Tuning a minibinder against an AraC-type domain

The starting design is a helical minibinder of 85 residues, set against an AraC-type arabinose-binding/dimerisation domain-containing protein from the Patescibacteria group.

Target sequence: MKIDKTKHFDQDGFSGDFYVSNEDKKGFNALRVSVHGKHPRKKMIDTTRVYFVIDGEGTFTLNETKHNAKKNDLFVVEPGNEYEYEGTMNLFEFNVSPNNSFKAELL

Starting binder: MSDKEIKKELVKLVDKKFGEKSAKKIKELIGKAKSLQDLAKLLKKEAEKKGLPNKSFAEEFLKTKKKPSVKDLNEFLYQNFFPGI

This is the structural model for those sequences.
Amino acid sequence: MKIDKTKHFDQDGFSGDFYVSNEDKKGFNALRVSVHGKHPRKKMIDTTRVYFVIDGEGTFTLNETKHNAKKNDLFVVEPGNEYEYEGTMNLFEFNVSPNNSFKAELL
Amino acid sequence: MSDKEIKKELVKLVDKKFGEKSAKKIKELIGKAKSLQDLAKLLKKEAEKKGLPNKSFAEEFLKTKKKPSVKDLNEFLYQNFFPGI
């Protein structure tokens, strides 16, 4: 199935489009995020979160390890792990939550 | 904890975790809310205005969390304002 319609969001230097949202109850979501700033630190509880860098640059801190982020880089955050990021970049974000809970903890 | 104490702790979390514009708006809603349930309703409405829908989570929260803790409200803020980002 081709997704032709998206839901736009805009929050504090983060904007983009949900192709598949949590409300679709598919066990995953899929979104594009335009980033201008710092994403707060989170701990993934029951969701695996995947970020792909479409373009731009920034940093991802996974647990205690800081990584530079550039075009074509991919970051995976599995349940039990913490992350934060910052930059000026476009990301594709994909979350897997088979029970549709999408749980994470804002730290 | 009293509702007043919970609101004070929530303000600290909001200042730490949100950008200046959203933190200001959320703190206005904290001050305006007549109860923690009312606060959750106001926050749900604000997130919807921003295009950040998590209607199912918000409705279940309002139904099941009649006296929410600071931890409950922190999760509510996450689910409504950072739903997969």
């Amino acid at each position: 199935m081709k997704i032709d319609k998206t839901k736009h969001f805009d929050q504090d230097g983060f904007s983009g489009d949900f192709y598949v949202s949590n409300e679709d109850k598919k066990g995953f979501n899929a979104l594009r995020v335009s980033v201008h700033g710092k994403h707060p630190r989170k701990k993934m509880i029951d969701t695996t979160r995947v970020y792909f860098v479409i373009d731009g640059e920034g940093t991802f801190t996974l647990n205690e390890t800081k990584h530079n982020a550039k075009k074509n880089d991919l970051f995976v955050v599995e349940p039990g792990n913490e992350y934060e990021y910052e930059g000026t970049m476009n990301l594709f974000e994909f979350n897997v939550s088979p029970n549709n809970s999408f749980k994470a903890e804002l730290l | 904890m009293s509702d007043k104490e919970i609101k004070k702790e929530l303000v600290k979390l909001v200042d730490k975790k949100f950008g200046e514009k959203s933190a200001k708006k959320i703190k206005e809603l904290i001050g305006k809310a007549k109860s923690l349930q009312d606060l959750a309703k106001l926050l749900k409405k604000e997130a919807e205005k921003k295009g950040l829908p998590n209607k199912s989570f918000a409705e279940e929260f309002l139904k099941t969390k009649k006296k929410p803790s600071v931890k409950d409200l922190n999760e509510f803020l996450y689910q409504n304002f950072f739903p997969g980002i």

The binder's G19, S22, K50 and L52 meet the target stretch from F9 to D12. Its Y78 and F82 flank target K42, its K17 rests on target L106 and L107, and its terminal I85 hydrogen-bonds to target H39, K42 and R49. All structures and binding outcomes here are computed, not measured.

1. Does G to K at position 84 give better affinity than the starting design has? Result: No, predicted affinity is poorer. Binder G84 grazes target N29, R49 and E93, and with lysine the binder has no reliable placement. A long, positive side chain may fit badly beside target R49.

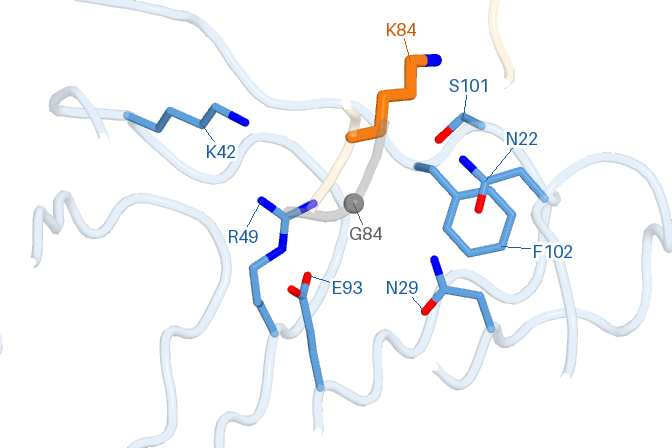
G to K at position 84, with the old residue gray, the new one orange, and target residues including N29, R49 and E93 blue. Each close-up shows one of several predicted models, with close polar atoms joined by dashes; a bond that most other predictions lack is treated as absent in the text.

2. Do K to Y at position 50, S to T at position 56 and N to F at position 74 do anything to binding? Result: Yes, they are predicted to weaken it. Binder K50 pairs its backbone with target D10 and leans on target Q11, while the other two sites make only glancing contact. The variant's placement is uncertain, and no single change can be blamed.

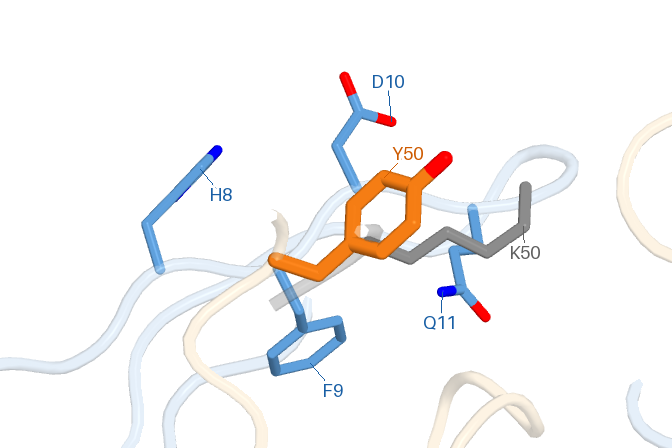
K to Y at position 50, beside target H8, F9, D10 and Q11.

3. Are N to M at position 54, S to D at position 56 and Y to L at position 78 worth making? Result: Probably not; binding is predicted to fall. The ring that lies against target K42 and A104 is removed, but with three changes and no dependable complex, the cause stays open.

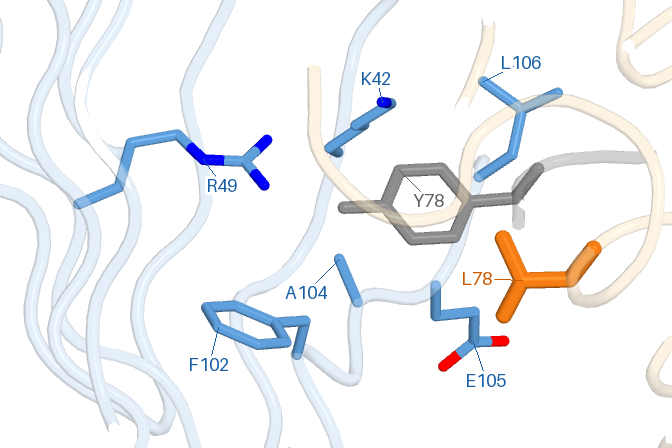
Y to L at position 78, near target K42, A104 and L106.

4. Does Y to E at position 78 give better affinity than the running best has? Result: Yes, modelled affinity is better. Glutamate keeps tyrosine's contacts with target K42 and A104, reaches target L106 and forms a salt bridge with K42. Pairing opposite charges likely explains the gain. This becomes the running best.

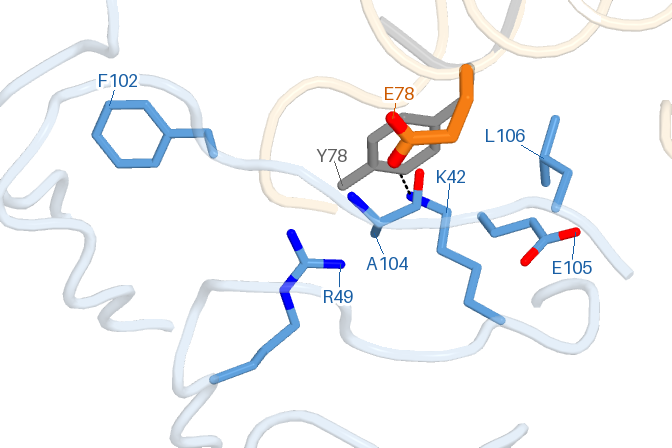
Y to E at position 78, with target K42, A104 and L106.

5. Does F to H at position 82 affect binding at all? Result: Yes, it is expected to weaken it. Histidine still touches target P40, K42 and L106, but bonds to K42 through its side chain instead of its backbone. Binder I85 also loses hydrogen bonds to target H39 and K42, suggesting a disturbed tail.

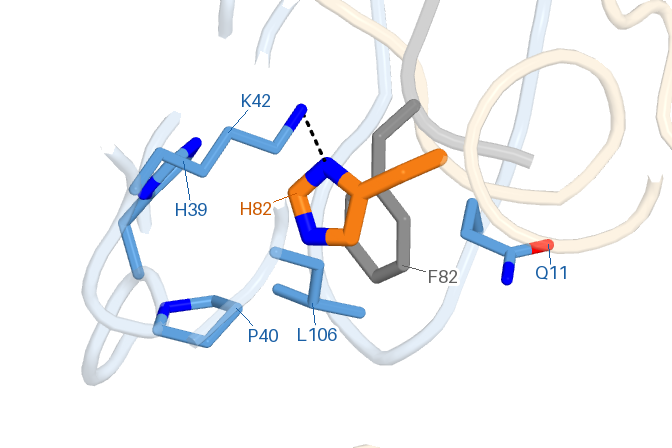
F to H at position 82, among target P40, K42 and L106.

6. Is S to E at position 56 worth it? Result: Probably not; a drop in binding is predicted. Serine's hydrogen bonds to target E23 give way to a salt bridge with target K25. That seems a poor trade, perhaps because E23 repels the added negative charge.

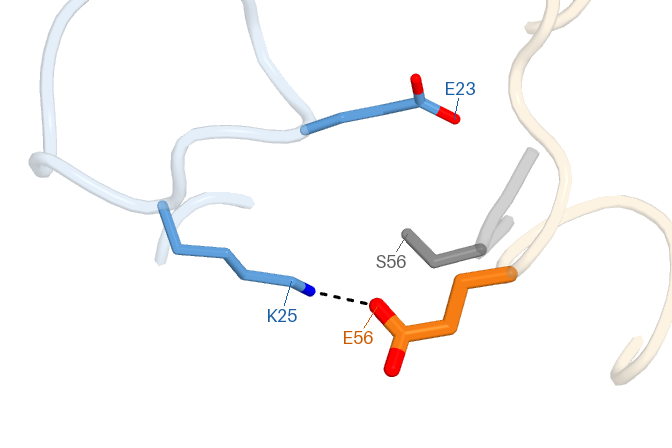
S to E at position 56, beside target E23 and K25.

7. Do L to F at position 52 and F to M at position 82 improve affinity over the running best? Result: No, computed affinity is far poorer. Binder position 52 still meets target F9 and Q11, while position 82 loses target L106 and its backbone hydrogen bond to target K42. This step cannot separate the two changes.

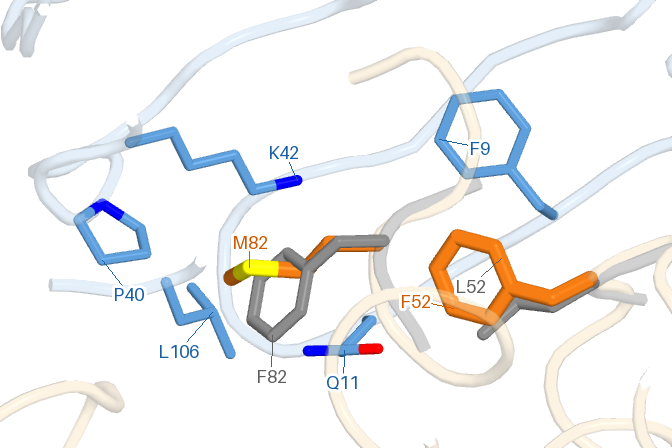
L to F at position 52 and F to M at position 82, with target F9, Q11, P40 and K42.

8. Do K to R at position 21 and Q to F at position 79 alter binding? Result: Yes, predicted binding weakens. Arginine gains a salt bridge with target D10. Phenylalanine rests on target K103 but cannot make glutamine's hydrogen bonds to the backbone of target S101 and F102. These and other losses may outweigh the new bridge.

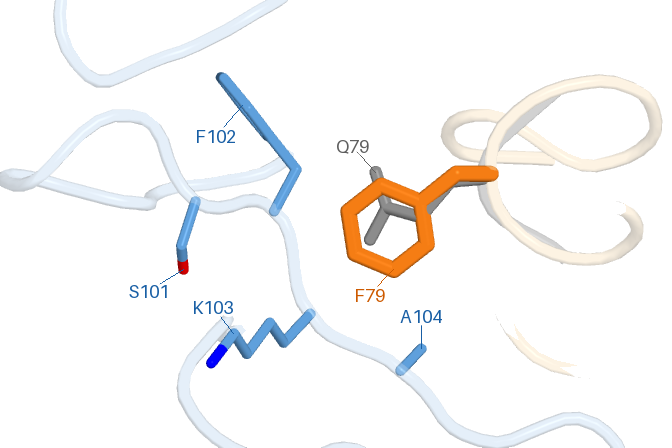
Q to F at position 79, near target S101, F102 and K103.

9. Is G to S at position 19 worthwhile? Result: Probably, yes. A gain in binding is predicted. Glycine bonds to target D12 through its backbone, whereas serine uses its hydroxyl, plausibly a good partner for the carboxylate. Binder K21 also settles against D12. The change joins the running best.

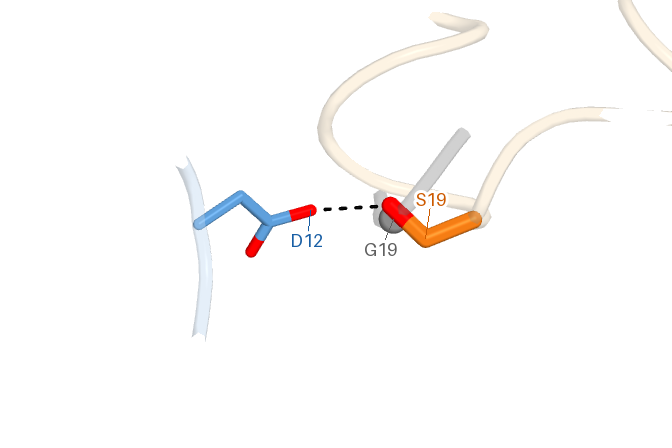
G to S at position 19, beside target D12.

10. Does E to K at position 78 give better affinity than the running best has? Result: No, predicted affinity is far poorer. A positive charge replaces the salt-bridge partner of target K42, and no convincing complex emerges. Repulsion is the likely reason, consistent with step 4.

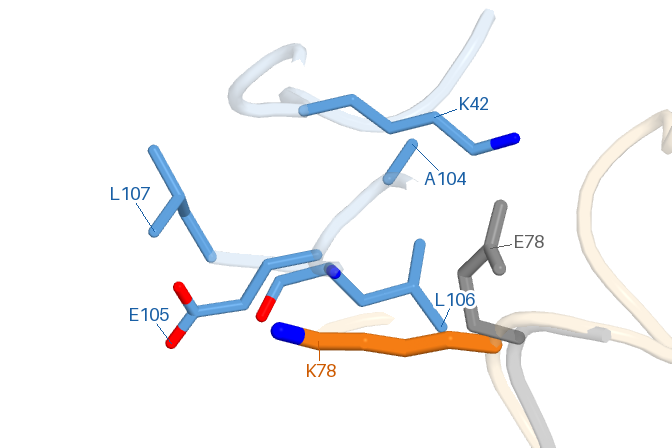
E to K at position 78, overlaid on the earlier design's pose near target K42, A104 and L106.

11. Does P to L at position 53 do anything to binding? Result: Yes, it weakens modelled binding. Proline's packing against target F18 and S21 is exchanged for a backbone hydrogen bond to target K7. The binder's tail also loses bonds to target N22, N29 and K42, which may contribute.

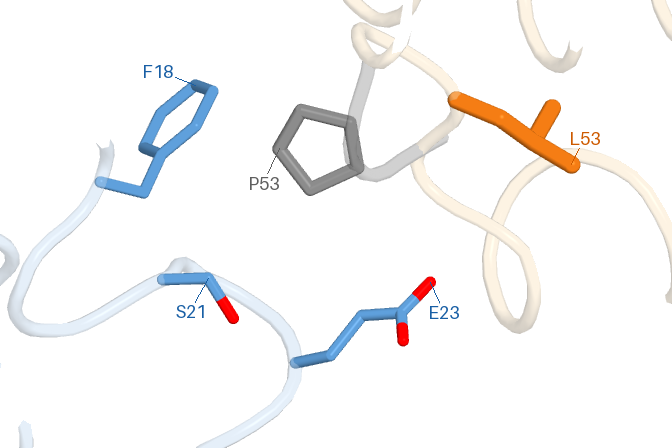
P to L at position 53, near target F18, S21 and E23.

12. Is K to A at position 17 worth making together with P to L at position 53? Result: Probably, yes; binding is predicted to rise. Alanine lies against target P40 and L106, giving up lysine's contact with target L107, whose backbone now bonds to binder K16. Binder L53 again bonds to target K7. Since leucine alone fares worse, alanine appears to make the difference in this pairing. Both changes are carried forward.

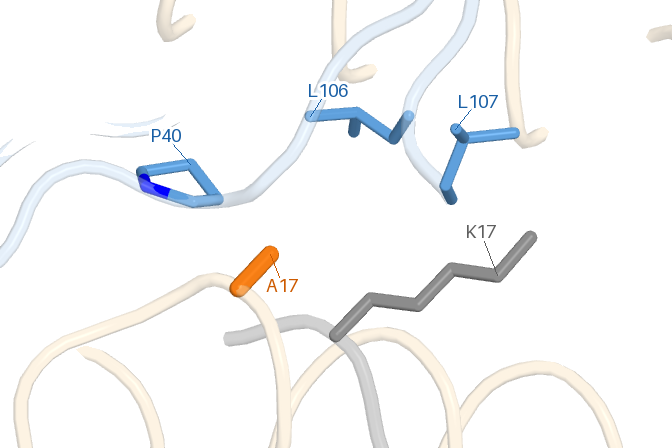
K to A at position 17, with target P40, L106 and L107.

13. Does L to V at position 13 give better affinity than the running best has? Result: No, predicted affinity is about equal. The shorter valine loses steady contact with target L106, so that contact seems dispensable. The running best keeps leucine.

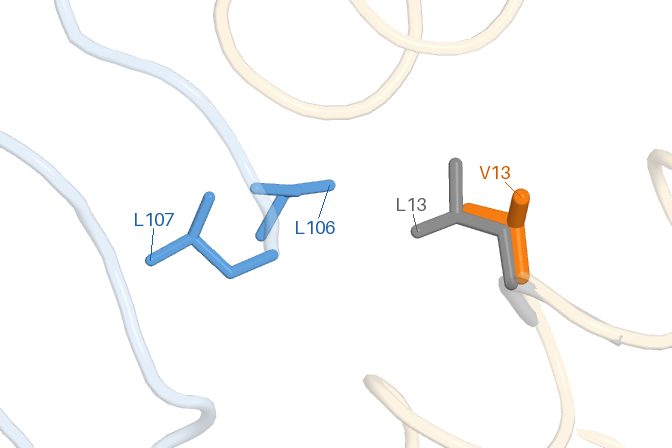
L to V at position 13, near target L106 and L107.

14. Does L to F at position 52, on its own, affect binding? Result: Yes, it is predicted to weaken it greatly. Leucine fits against target F9, Q11 and F18, while phenylalanine loses the last of these. The rigid ring may be the wrong shape, which could also help explain step 7.

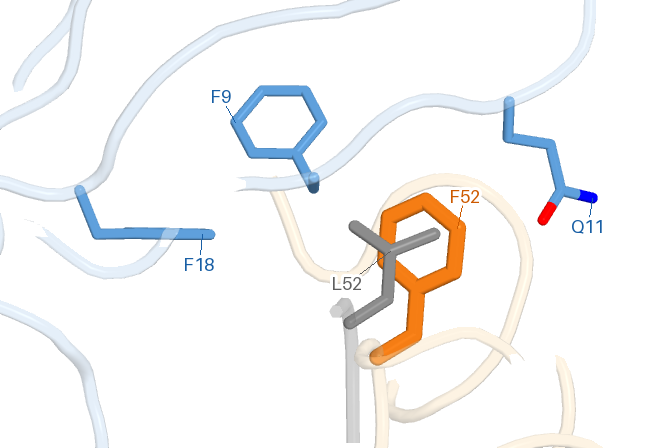
L to F at position 52, among target F9, Q11 and F18.

15. Is P to S at position 83 worth it? Result: Probably not; binding is predicted to fall steeply. Proline only brushes the target, and serine adds a hydrogen bond to target N22, but binder S56 loses bonds to target E23 and K25. Proline's value may lie in stiffening the tail.

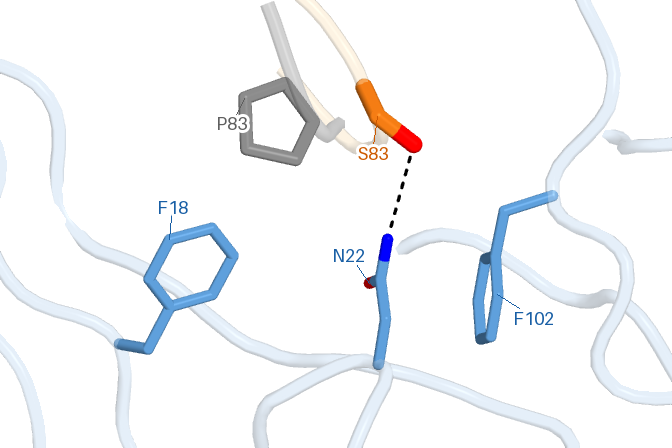
P to S at position 83, near target F18, N22 and F102.

16. Does G to P at position 84 improve affinity over the running best? Result: No, expected affinity is poorer. The residue shifts from the neighbourhood of target N29 and R49 toward target F18, and binder F82 loses its hydrogen bond to target K42. With lysine also faring worse here, glycine's small size or flexibility probably matters.

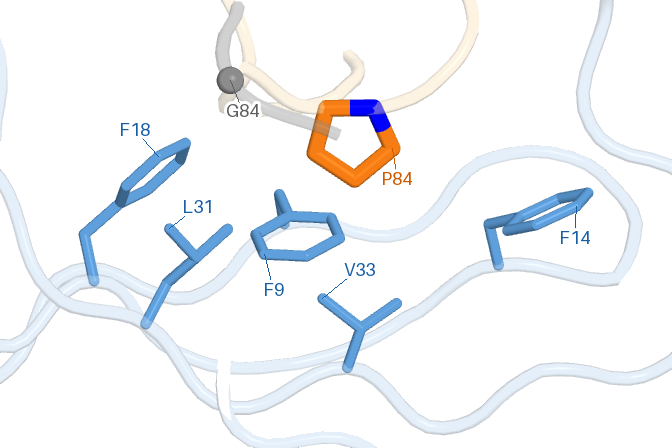
G to P at position 84, with the old binder overlaid on the new pose near target F9, F18 and L31.

17. Does G to Y at position 51 make any difference to binding? Result: Yes, computed binding is much weaker. Tyrosine, like glycine, only skims target H8 and F9, while binder F18 and K50 lose their packing against target Q11. The ring may distort the loop, though the contacts do not fully explain so large a loss.

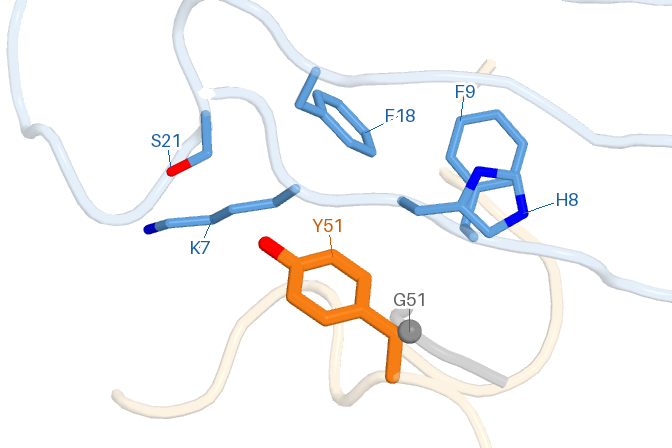
G to Y at position 51, near target K7, H8 and F9.

18. Are K to N at position 55, N to S at position 74 and L to I at position 77 worth making? Result: Probably, yes. Stronger binding is predicted. Binder position 55 keeps its backbone bond to target E23, position 74 loses its bond to target L106, and position 77 still only grazes L106. The contacts do not explain the gain, and no one change earns the credit. All three are kept.

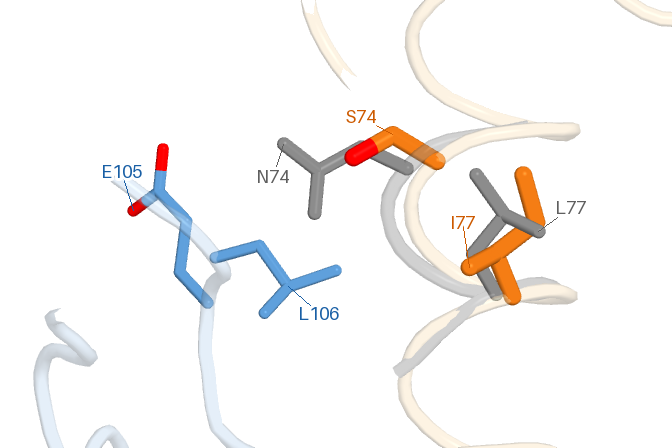
N to S at position 74 and L to I at position 77, beside target E105 and L106.

The design from step 18 is the best overall, with a confidently modelled interface and far better predicted binding than the start.

Final binder: MSDKEIKKELVKLVDKAFSEKSAKKIKELIGKAKSLQDLAKLLKKEAEKKGLLNNSFAEEFLKTKKKPSVKDLSEFIEQNFFPGI

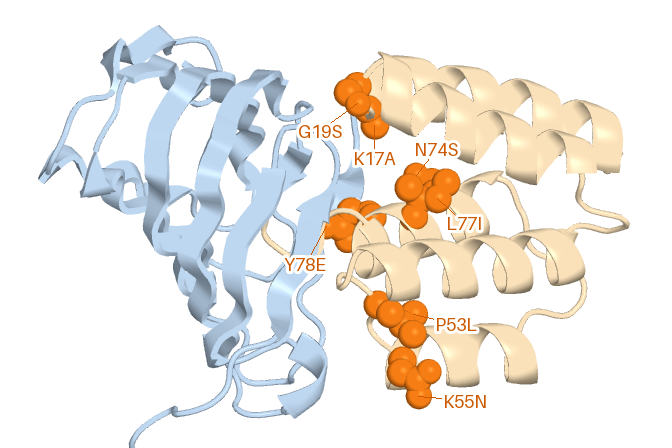
The whole final complex, with the target pale blue, the binder pale orange and side chains that differ from the start as orange spheres.

What does this target want from a binder? The predictions favor glutamate at binder position 78 facing target K42, serine at 19 facing target D12, and leucine at 52 against target F9, Q11 and F18. They also favor phenylalanine at 82 and a small alanine at 17 (tried only with leucine at 53), both on target P40 and L106. Polar S56 and Q79 and the backbone of I85 supply further hydrogen bonds from the binder.

The predictions disfavor a positive charge at 78, an aromatic ring at 52 and glutamate at 56. They also argue for leaving binder G51, P83 and G84 alone: these loop residues hardly touch the target, yet every replacement tried lowers predicted binding.